# Substitutions in a nanobody modelled against C-X-C motif chemokine 2

The target was C-X-C motif chemokine 2: MARATLSAAPSNPRLLRVALLLLLLVAASRRAAGAPLATELRCQCLQTLQGIHLKNIQSVKVKSPGPHCAQTEVIATLKNGQKACLNPASPMVKKIIEKMLKNGKSN

The starting binder was a 124-residue nanobody: QVQLVESGGGSVQAGGSLRLSCAASGSISSLNLLAWFRQAPGKGREGVAVIFDSSFYSDAVKGRFTISQDNAKNTLYLQMNSLKPEDTAMYYCAAVSSDGEFRIDDFESSMDYWGQGTQVTVSS

Predicted starting complex, target first:
């Protein structure tokens, strides 16, 4: 009676340990690959928000293209203190600048 | 630090043209936003034109004035065409630094650098 017992694929514990160590090293390398040069050469805006009302915007920062980011970034500070990235080409950014020109003097 | 110096002001009859220049003593590439303001006698200072990625104009000057910059010369320009008596004012160039933030309801106070101004007088 030669019924071969098909055991579940035997985990090779040494191969699993090596594979796990390689995965940990890759994960650590990806975190370390964010080394100061590469990490500091990163765009601040990963996504842009929609549905922001002009009345809720307090201030804006415009960051020109440079070594950190090849794109123009527009970062709004809302009146509640939250930061939001805006699409530089959007109608919202145009409205912001036009409002600034109309409100050129302080109250 | 950046110093801004305006030139090119003067007297002109209505319908005439003038070109204002604003020379920067530091690298203009260290500035995120460049602007022209004006102040008529007895009035507050108002925004005229802005350039950072595109050009923007107040309604009073749109279609008549053109803002431009020449980074090789470190210079901001304002081409003013079809001038009117109400364009009579002291004209200032201004700028926001590369890490500056500007308030929407107080654009003038957000400028980090100002020129001393150049007078434009338009007679009828």
């Amino acid at each position: 009676m030669a019924r071969a017992t098909l055991s579940a694929a035997p985990s090779n514990p040494r191969l699993l340990r090596v594979a796990l160590l390689l995965l940990l090293l890759v994960a650590a390398s990806r975190r370390a690959a964010g080394a100061p040069l590469a990490t500091e050469l990163r765009c601040q805006c990963l996504q842009t928000l929609q549905g922001i009302h002009l009345k809720n915007i307090q201030s804006v920062k415009v960051k020109s293209p440079g070594p950190h980011c090849a794109q123009t970034e527009v970062i709004a500070t809302l009146k509640n203190g939250q930061k939001a990235c805006l699409n530089p080409a959007s109608p919202m950014v145009k409205k912001i600048i036009e409002k600034m020109l109309k409100n050129g003097k302080s109250n | 630090q950046v110093q801004l110096v305006e030139s090119g002001g003067g007297s002109v009859q209505a319908g005439g043209s003038l070109r204002l220049s604003c020379a920067a003593s530091g690298s203009i590439s260290s500035l995120n936003l460049l602007a022209w303001f004006r102040q008529a006698p007895g009035k507050g200072r108002e925004g005229v034109a802005v350039i950072f990625d595109s050009s923007f104009y107040s309604d009073a000057v749109k279609g008549r004035f053109t803002i431009s910059q020449d980074n090789a010369k470190n210079t901001l320009y304002l081409q003013m065409n079809s001038l009117k008596p109400e364009d009579t004012a002291m004209y200032y160039c201004a700028a926001v630094s590369s890490d500056g933030e500007f308030r929407i309801d107080d654009f003038e106070s957000s400028m980090d650098y100002w020129g001393q101004g150049t007078q434009v007088t338009v007679s009828s």

The site comprised a target strand from Gln58 to Lys63, a helix presenting Val93, Ile96, Ile97, Met100 and Leu101, and neighbouring strands and loops. The binder's CDR3 paired with the strand through the backbones of Phe102 and Ile104, whose side chains reached the helix. Val50, Phe52 and Phe56 of CDR2 also lay against the helix. Numbering is sequential along each chain and follows no antibody scheme.

All structures were computed, and every change in binding reflects a prediction model's assessment of the interface, not a measurement. Each variant was built on and compared with the incumbent, the best design up to that point.

## p.Arg103Tyr

This CDR3 substitution was predicted to leave binding much as it was. Arginine had only grazed target Gln58 and Ser59. The tyrosine ring settled against both, but the closer fit brought no evident benefit.

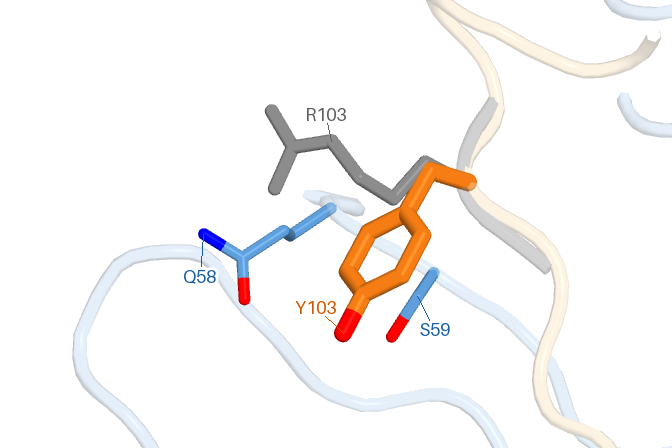
The p.Arg103Tyr substitution beside target Gln58 and Ser59, with the old side chain in gray, the new one in orange and target residues in blue. These views use one predicted model apiece and draw its polar contacts as dashes; only those that persist from model to model count as bonds in the text.

## p.Asp106Gly

With p.Asp106Gly, no appreciable change in binding was expected. The CDR3 aspartate had rested against target Ser106, near the chain's end, whereas glycine made no consistent contact. That peripheral interaction appeared dispensable.

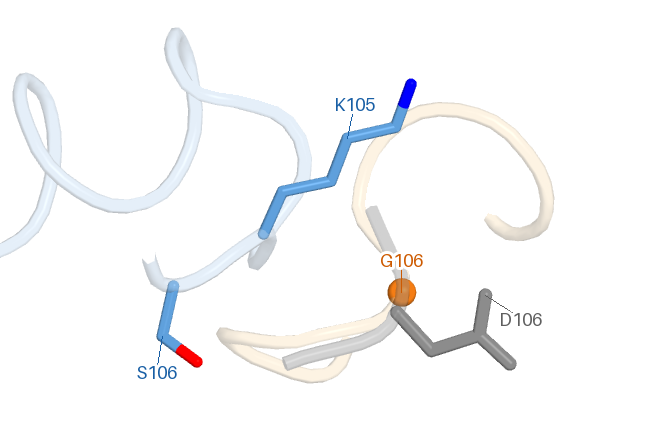
The p.Asp106Gly substitution near target Lys105 and Ser106.

## p.Asn32Val

In CDR1, p.Asn32Val was expected neither to help nor to hurt. A hydrogen bond to the backbone of target Val62 gave way to nonpolar contact with the same residue, perhaps an even exchange. The starting design remained the incumbent.

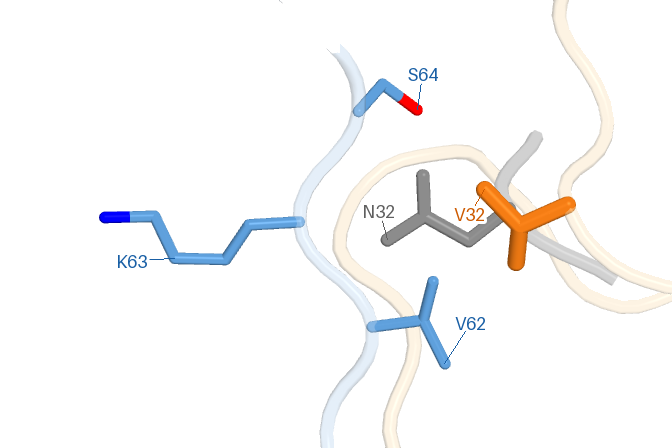
The p.Asn32Val substitution beside target Val62, Lys63 and Ser64.

## p.Phe52His, p.Gly100Phe and p.Arg103Leu

This variant was expected to be a weaker binder and was discarded. Phe52 had covered target Val62 and Ile97, while Gly100 and Arg103 had skimmed the strand. The new complex could not be modelled reliably. A more polar ring might suit that hydrophobic patch poorly, but no single substitution could be blamed.

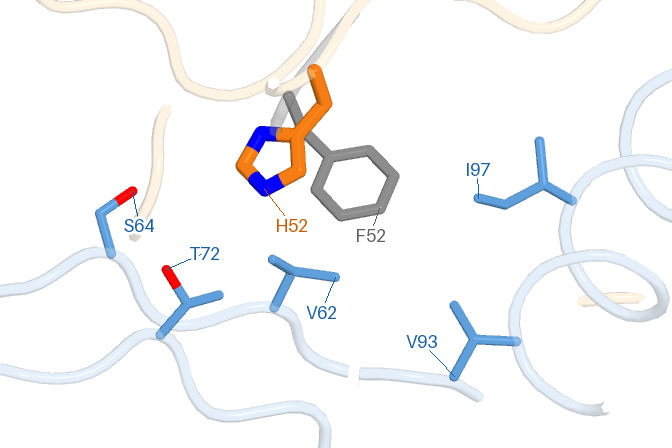
The p.Phe52His substitution among target Val62, Ser64, Thr72, Val93 and Ile97.

## p.Asp53Arg

The CDR2 substitution p.Asp53Arg was predicted to boost binding, and the variant became the incumbent. Aspartate had scarcely reached target Thr72, whereas the longer arginine lay against target Pro88. Binder Asn32 gained a hydrogen bond to target Ser64, and binder Phe52 and Phe56 extended to Val93 and Glu98 of the helix, although binder Glu101 lost its bond to target Thr77. The advantage plausibly came from added reach, since no salt bridge appeared.

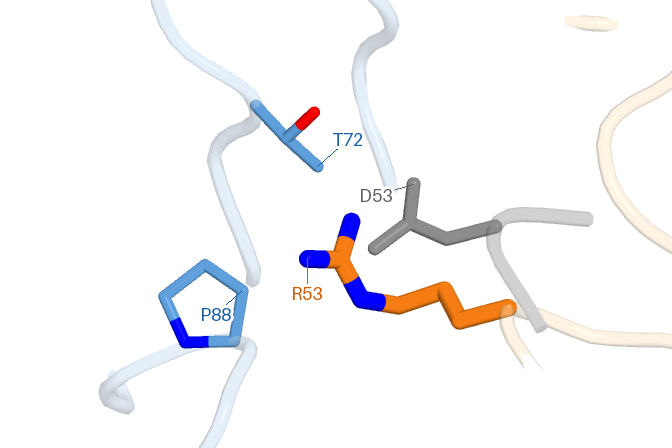
The p.Asp53Arg substitution with target Thr72 and Pro88.

## p.Phe102Ile

Predicted binding held steady with p.Phe102Ile. Isoleucine gave up the ring's contacts with target Val62 and Ile97, but lay against Val60 and Met100 and kept the backbone hydrogen bond to Val60. An aromatic ring therefore seemed unnecessary here.

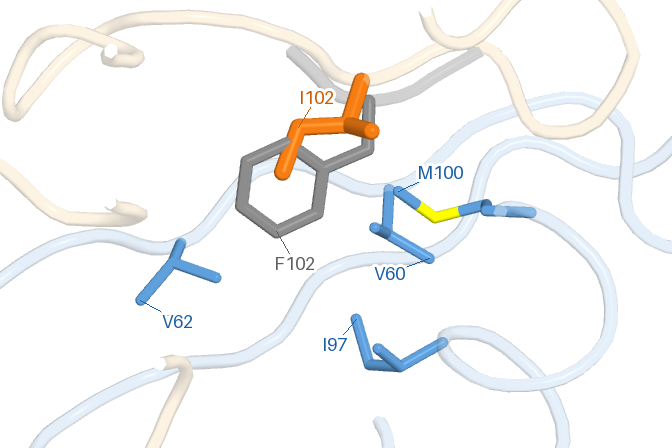
The p.Phe102Ile substitution among target Val60, Val62, Ile97 and Met100.

## p.Ile104Val and p.Phe107Leu

Together, these substitutions were expected to make little difference. Valine lost touch with target Ile96 and Met100 but preserved the backbone bond to Gln58, and leucine still covered target Met100 and Leu101. Smaller hydrophobic residues apparently sufficed.

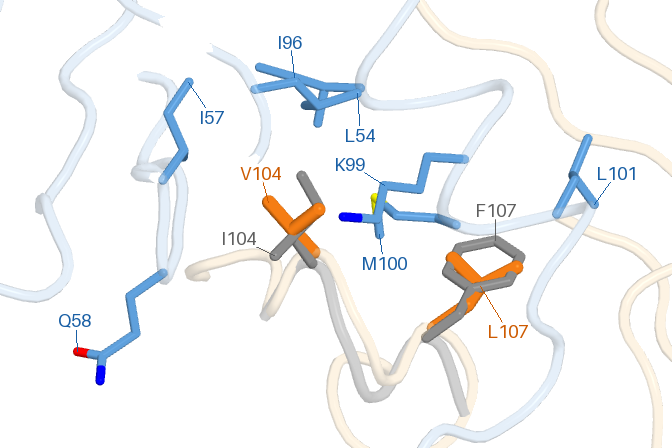
The p.Ile104Val and p.Phe107Leu substitutions near target Ile57, Gln58, Ile96, Lys99, Met100 and Leu101.

## p.Ser58Ala and p.Asp59Leu

This CDR2 pair was expected to bind about as well as the incumbent. Serine and alanine alike only brushed target Leu101, and leucine lost the aspartate's faint contact with target Lys102. Both positions seemed too marginal to matter much.

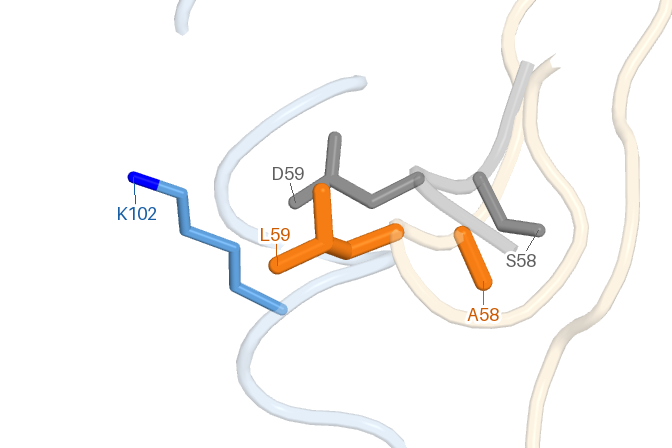
The p.Ser58Ala and p.Asp59Leu substitutions near target Lys102.

## p.Ile104Val

Alone, p.Ile104Val was predicted to be neutral. The shorter side chain withdrew from target Ile57, Ile96 and Met100 while staying against Lys99 and bonded to the Gln58 backbone. A new salt bridge between binder Asp105 and target Lys99 may have compensated.

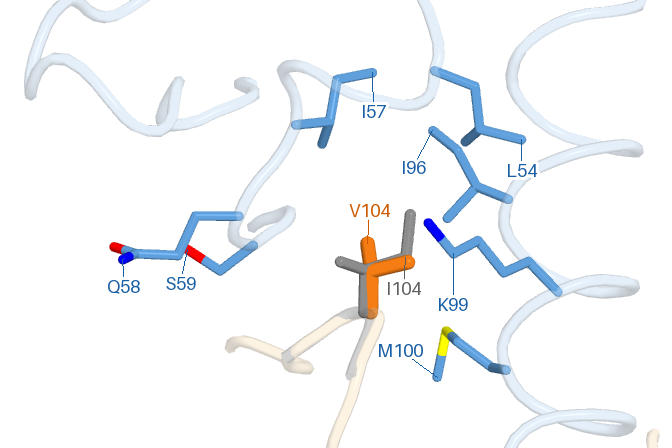
The p.Ile104Val substitution near target Ile57, Gln58, Ile96, Lys99 and Met100.

## p.Phe52Met and p.Ser58His

This combination was predicted to diminish binding and was not kept. Methionine retained target Val62 and Ile97 but lost Val93, and binder Phe56 parted from target Glu98. Histidine, like serine, hardly met target Leu101. Replacing a flat ring with a flexible chain was the likelier cause, though it was not tested alone.

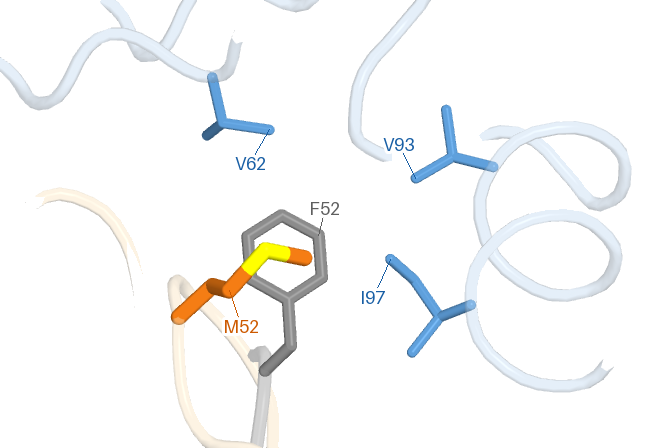
The p.Phe52Met substitution with target Val62, Val93 and Ile97.

## p.Asp99Gly, p.Gly100Thr and p.Phe102Ile

These CDR3 substitutions were expected to give a much stronger binder, and all were carried into the new incumbent. Asp99 had merely grazed target Lys61, but Gly99 formed a backbone hydrogen bond with target Val62, extending the strand pairing. Thr100 remained as loosely engaged as glycine, and Ile102 kept its hold on target Val60 and Met100. Binder Phe52 also reached target Thr72 and Val74.

Because p.Phe102Ile alone had been neutral, the gain probably involved position 99, position 100 or the combination, perhaps by reshaping the loop.

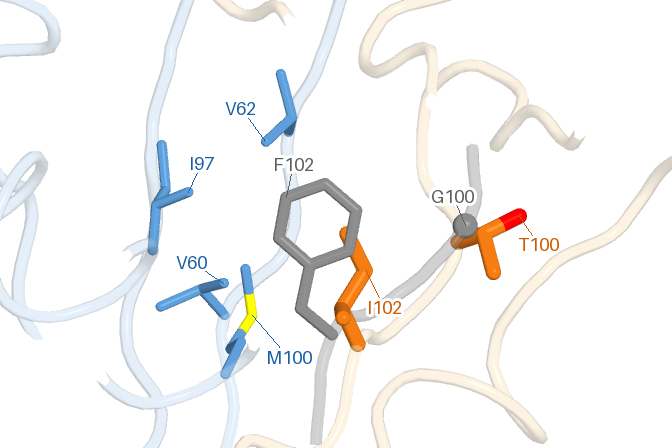
The p.Phe102Ile and p.Gly100Thr substitutions beside target Val60, Val62, Ile97 and Met100.

## p.Arg103Asn

No real shift in binding was predicted for p.Arg103Asn. Asparagine, like arginine, made only glancing contact with target Gln58 and Ser59. As with tyrosine earlier, the position seemed to have little need of its positive charge.

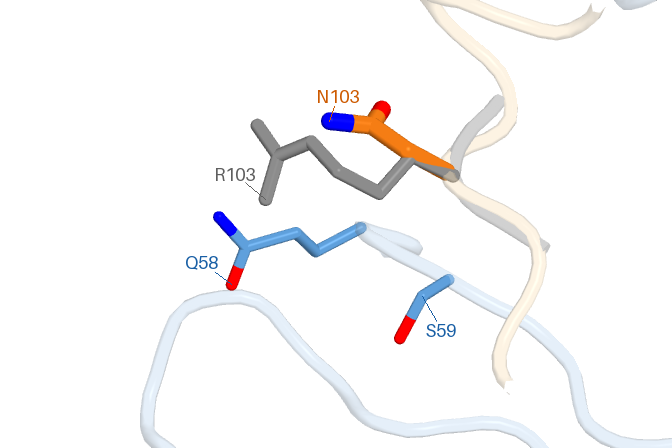
The p.Arg103Asn substitution beside target Gln58 and Ser59.

## p.Arg53Leu and p.Ile104Arg

This pair was expected to hurt binding severely and was rejected. Leucine preserved the contact with target Pro88. Arg104 kept the bond to target Gln58 and added one to the Leu54 backbone, but abandoned Ile57 and Ile96 and brought its positive charge close to target Lys99. Repulsion and lost hydrophobic contact offered a plausible explanation, although the leucine could have contributed.

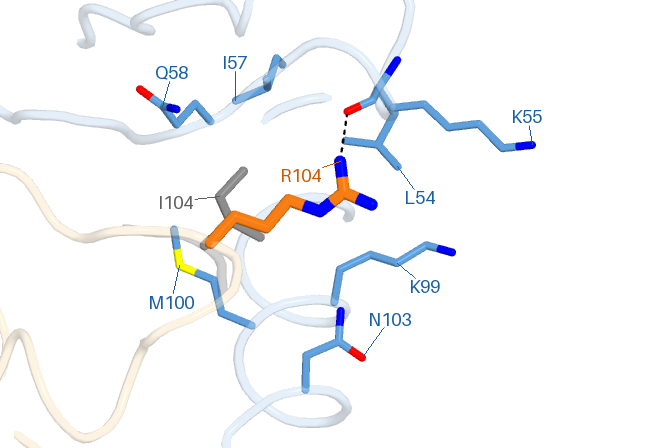
The p.Ile104Arg substitution near target Leu54, Ile57, Gln58, Lys99 and Met100.

## p.Phe52Tyr

Adding a hydroxyl through p.Phe52Tyr left expected binding essentially unchanged. Tyrosine lost target Thr72 and Val74 but still covered Val62, Val93 and Ile97, suggesting that these formed the important part of the patch.

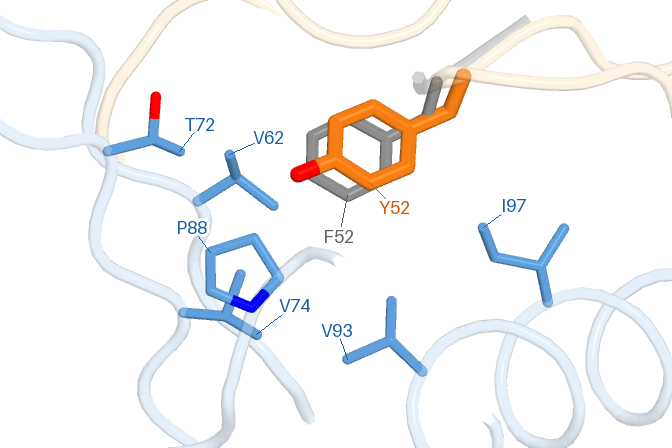
The p.Phe52Tyr substitution among target Val62, Thr72, Val74, Pro88, Val93 and Ile97.

## p.Ile104Val on the remodelled CDR3

On this incumbent, p.Ile104Val was again expected to have little effect and was not adopted. Valine relinquished target Ile57 and Ile96, retained Gln58, Lys99 and Met100, and added a hydrogen bond from its backbone to target Asn103.

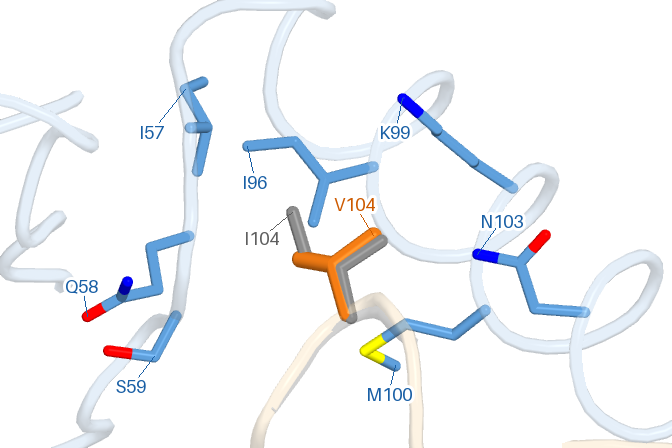
The p.Ile104Val substitution near target Ile57, Gln58, Ile96, Lys99, Met100 and Asn103.

## p.Val50Tyr and p.Glu101Tyr

The double tyrosine variant was predicted to diminish binding sharply and was set aside. Val50 had fitted against target Ile97 and Leu101, and Glu101 had hydrogen-bonded to target Ser59 and Thr77. No dependable arrangement of the new complex emerged, so crowding at the helix and loss of the polar anchor both remained conjectures.

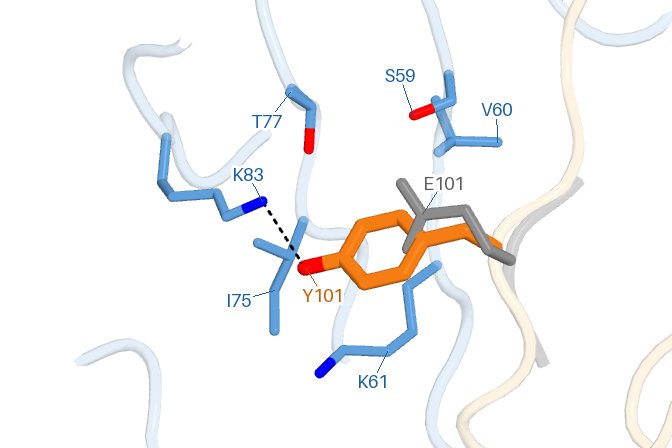
The p.Glu101Tyr substitution near target Ser59, Lys61, Thr77 and Lys83.

## p.Asn32Val and p.Ile104Val

Combined, these substitutions were expected to help, and the variant replaced the incumbent. Val32 surrendered the asparagine's hydrogen bonds to target Val62 and Ser64 but stayed against both, while binder Ser98 took up hydrogen bonding to Ser64. Val104 again released target Ile57 and Ile96 and kept its backbone pairing.

Each substitution had been neutral alone, although p.Asn32Val had been tried only on the starting design. The benefit may thus have depended on their pairing or on the changes adopted since.

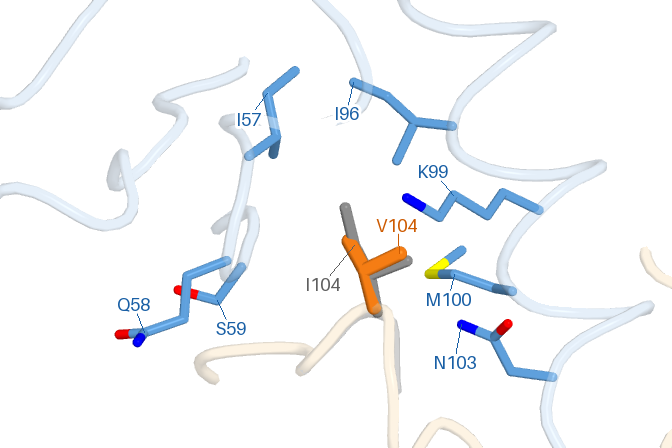
The p.Ile104Val substitution beside target Gln58, Lys99 and Met100.

## p.Thr100Glu and p.Val104Trp

This variant was expected to be a far weaker binder and was dropped. Glutamate, like threonine, only skirted target Val60, Lys61 and Val62. Tryptophan reached target Leu54 and Ile57 but left Met100, and binder Glu101 lost its bond to target Thr77. The bulky ring may have unsettled the loop, but the contacts did not clearly account for so large a decline.

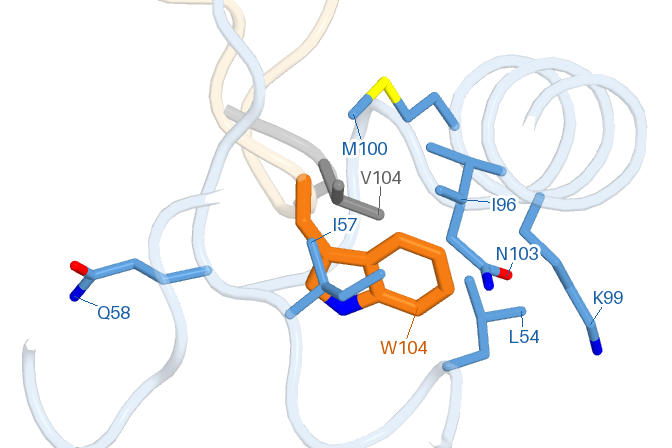
The p.Val104Trp substitution among target Leu54, Ile57, Gln58, Lys99 and Met100.

## p.Arg53Asn, p.Gly99Asp and p.Arg103Tyr

Predicted binding for this variant roughly matched that of the incumbent, which was retained. Asn53 hydrogen-bonded to the backbone of target Pro88, where arginine had rested, and Tyr103 again lay against target Gln58 and Ser59. Asp99 formed a salt bridge with target Lys63 and kept the backbone bond to Val62, which therefore did not require glycine.

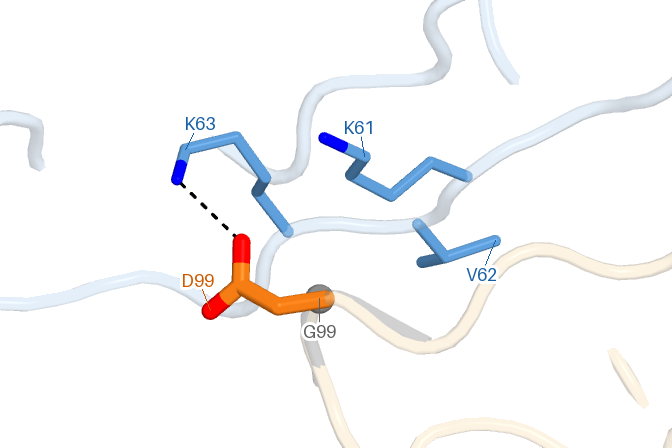
The p.Gly99Asp substitution beside target Lys61, Val62 and Lys63.

## The final design

The best design carried p.Asn32Val, p.Asp53Arg, p.Asp99Gly, p.Gly100Thr, p.Phe102Ile and p.Ile104Val. It was expected to be a much stronger binder than the starting nanobody, and its interface was modelled with confidence.

Its sequence was: QVQLVESGGGSVQAGGSLRLSCAASGSISSLVLLAWFRQAPGKGREGVAVIFRSSFYSDAVKGRFTISQDNAKNTLYLQMNSLKPEDTAMYYCAAVSSGTEIRVDDFESSMDYWGQGTQVTVSS

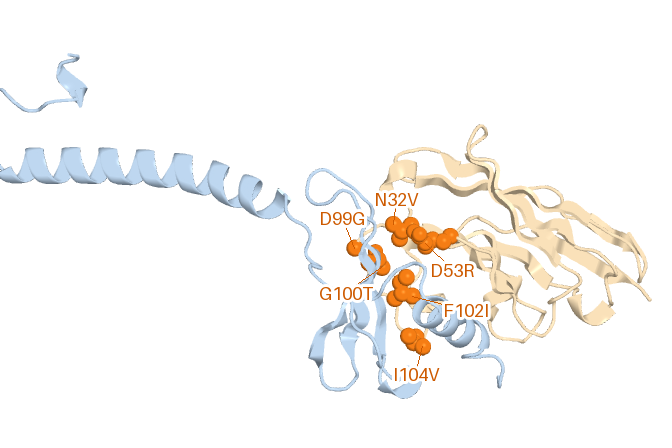
The whole final complex, with the target in pale blue, the binder in pale orange and side chains that differ from the start as orange spheres.

## What the predictions favored

The predictions favored a CDR3 paired along the target strand, with binder residues 99, 102 and 104 bonding through their backbones to target Val62, Val60 and Gln58. Phenylalanine or isoleucine suited position 102, and isoleucine or valine suited 104, near target Met100. Binder Glu101 supplied hydrogen bonds to target Ser59 and Thr77, and Ser98 to target Ser64, beside which Val32 also sat.

In CDR2, they favored phenylalanine or tyrosine at 52 over target Val62, Val93 and Ile97, flanked by binder Val50 and Phe56 on the helix. Arginine at 53, reaching target Pro88, was preferred to aspartate. Binder positions 58, 59, 103 and 106 tolerated change.

The choices to avoid were arginine or tryptophan at 104, histidine or methionine at 52, and the pair of tyrosines at 50 and 101. Each was seen only in variants with several substitutions, so these cautions remained inferences.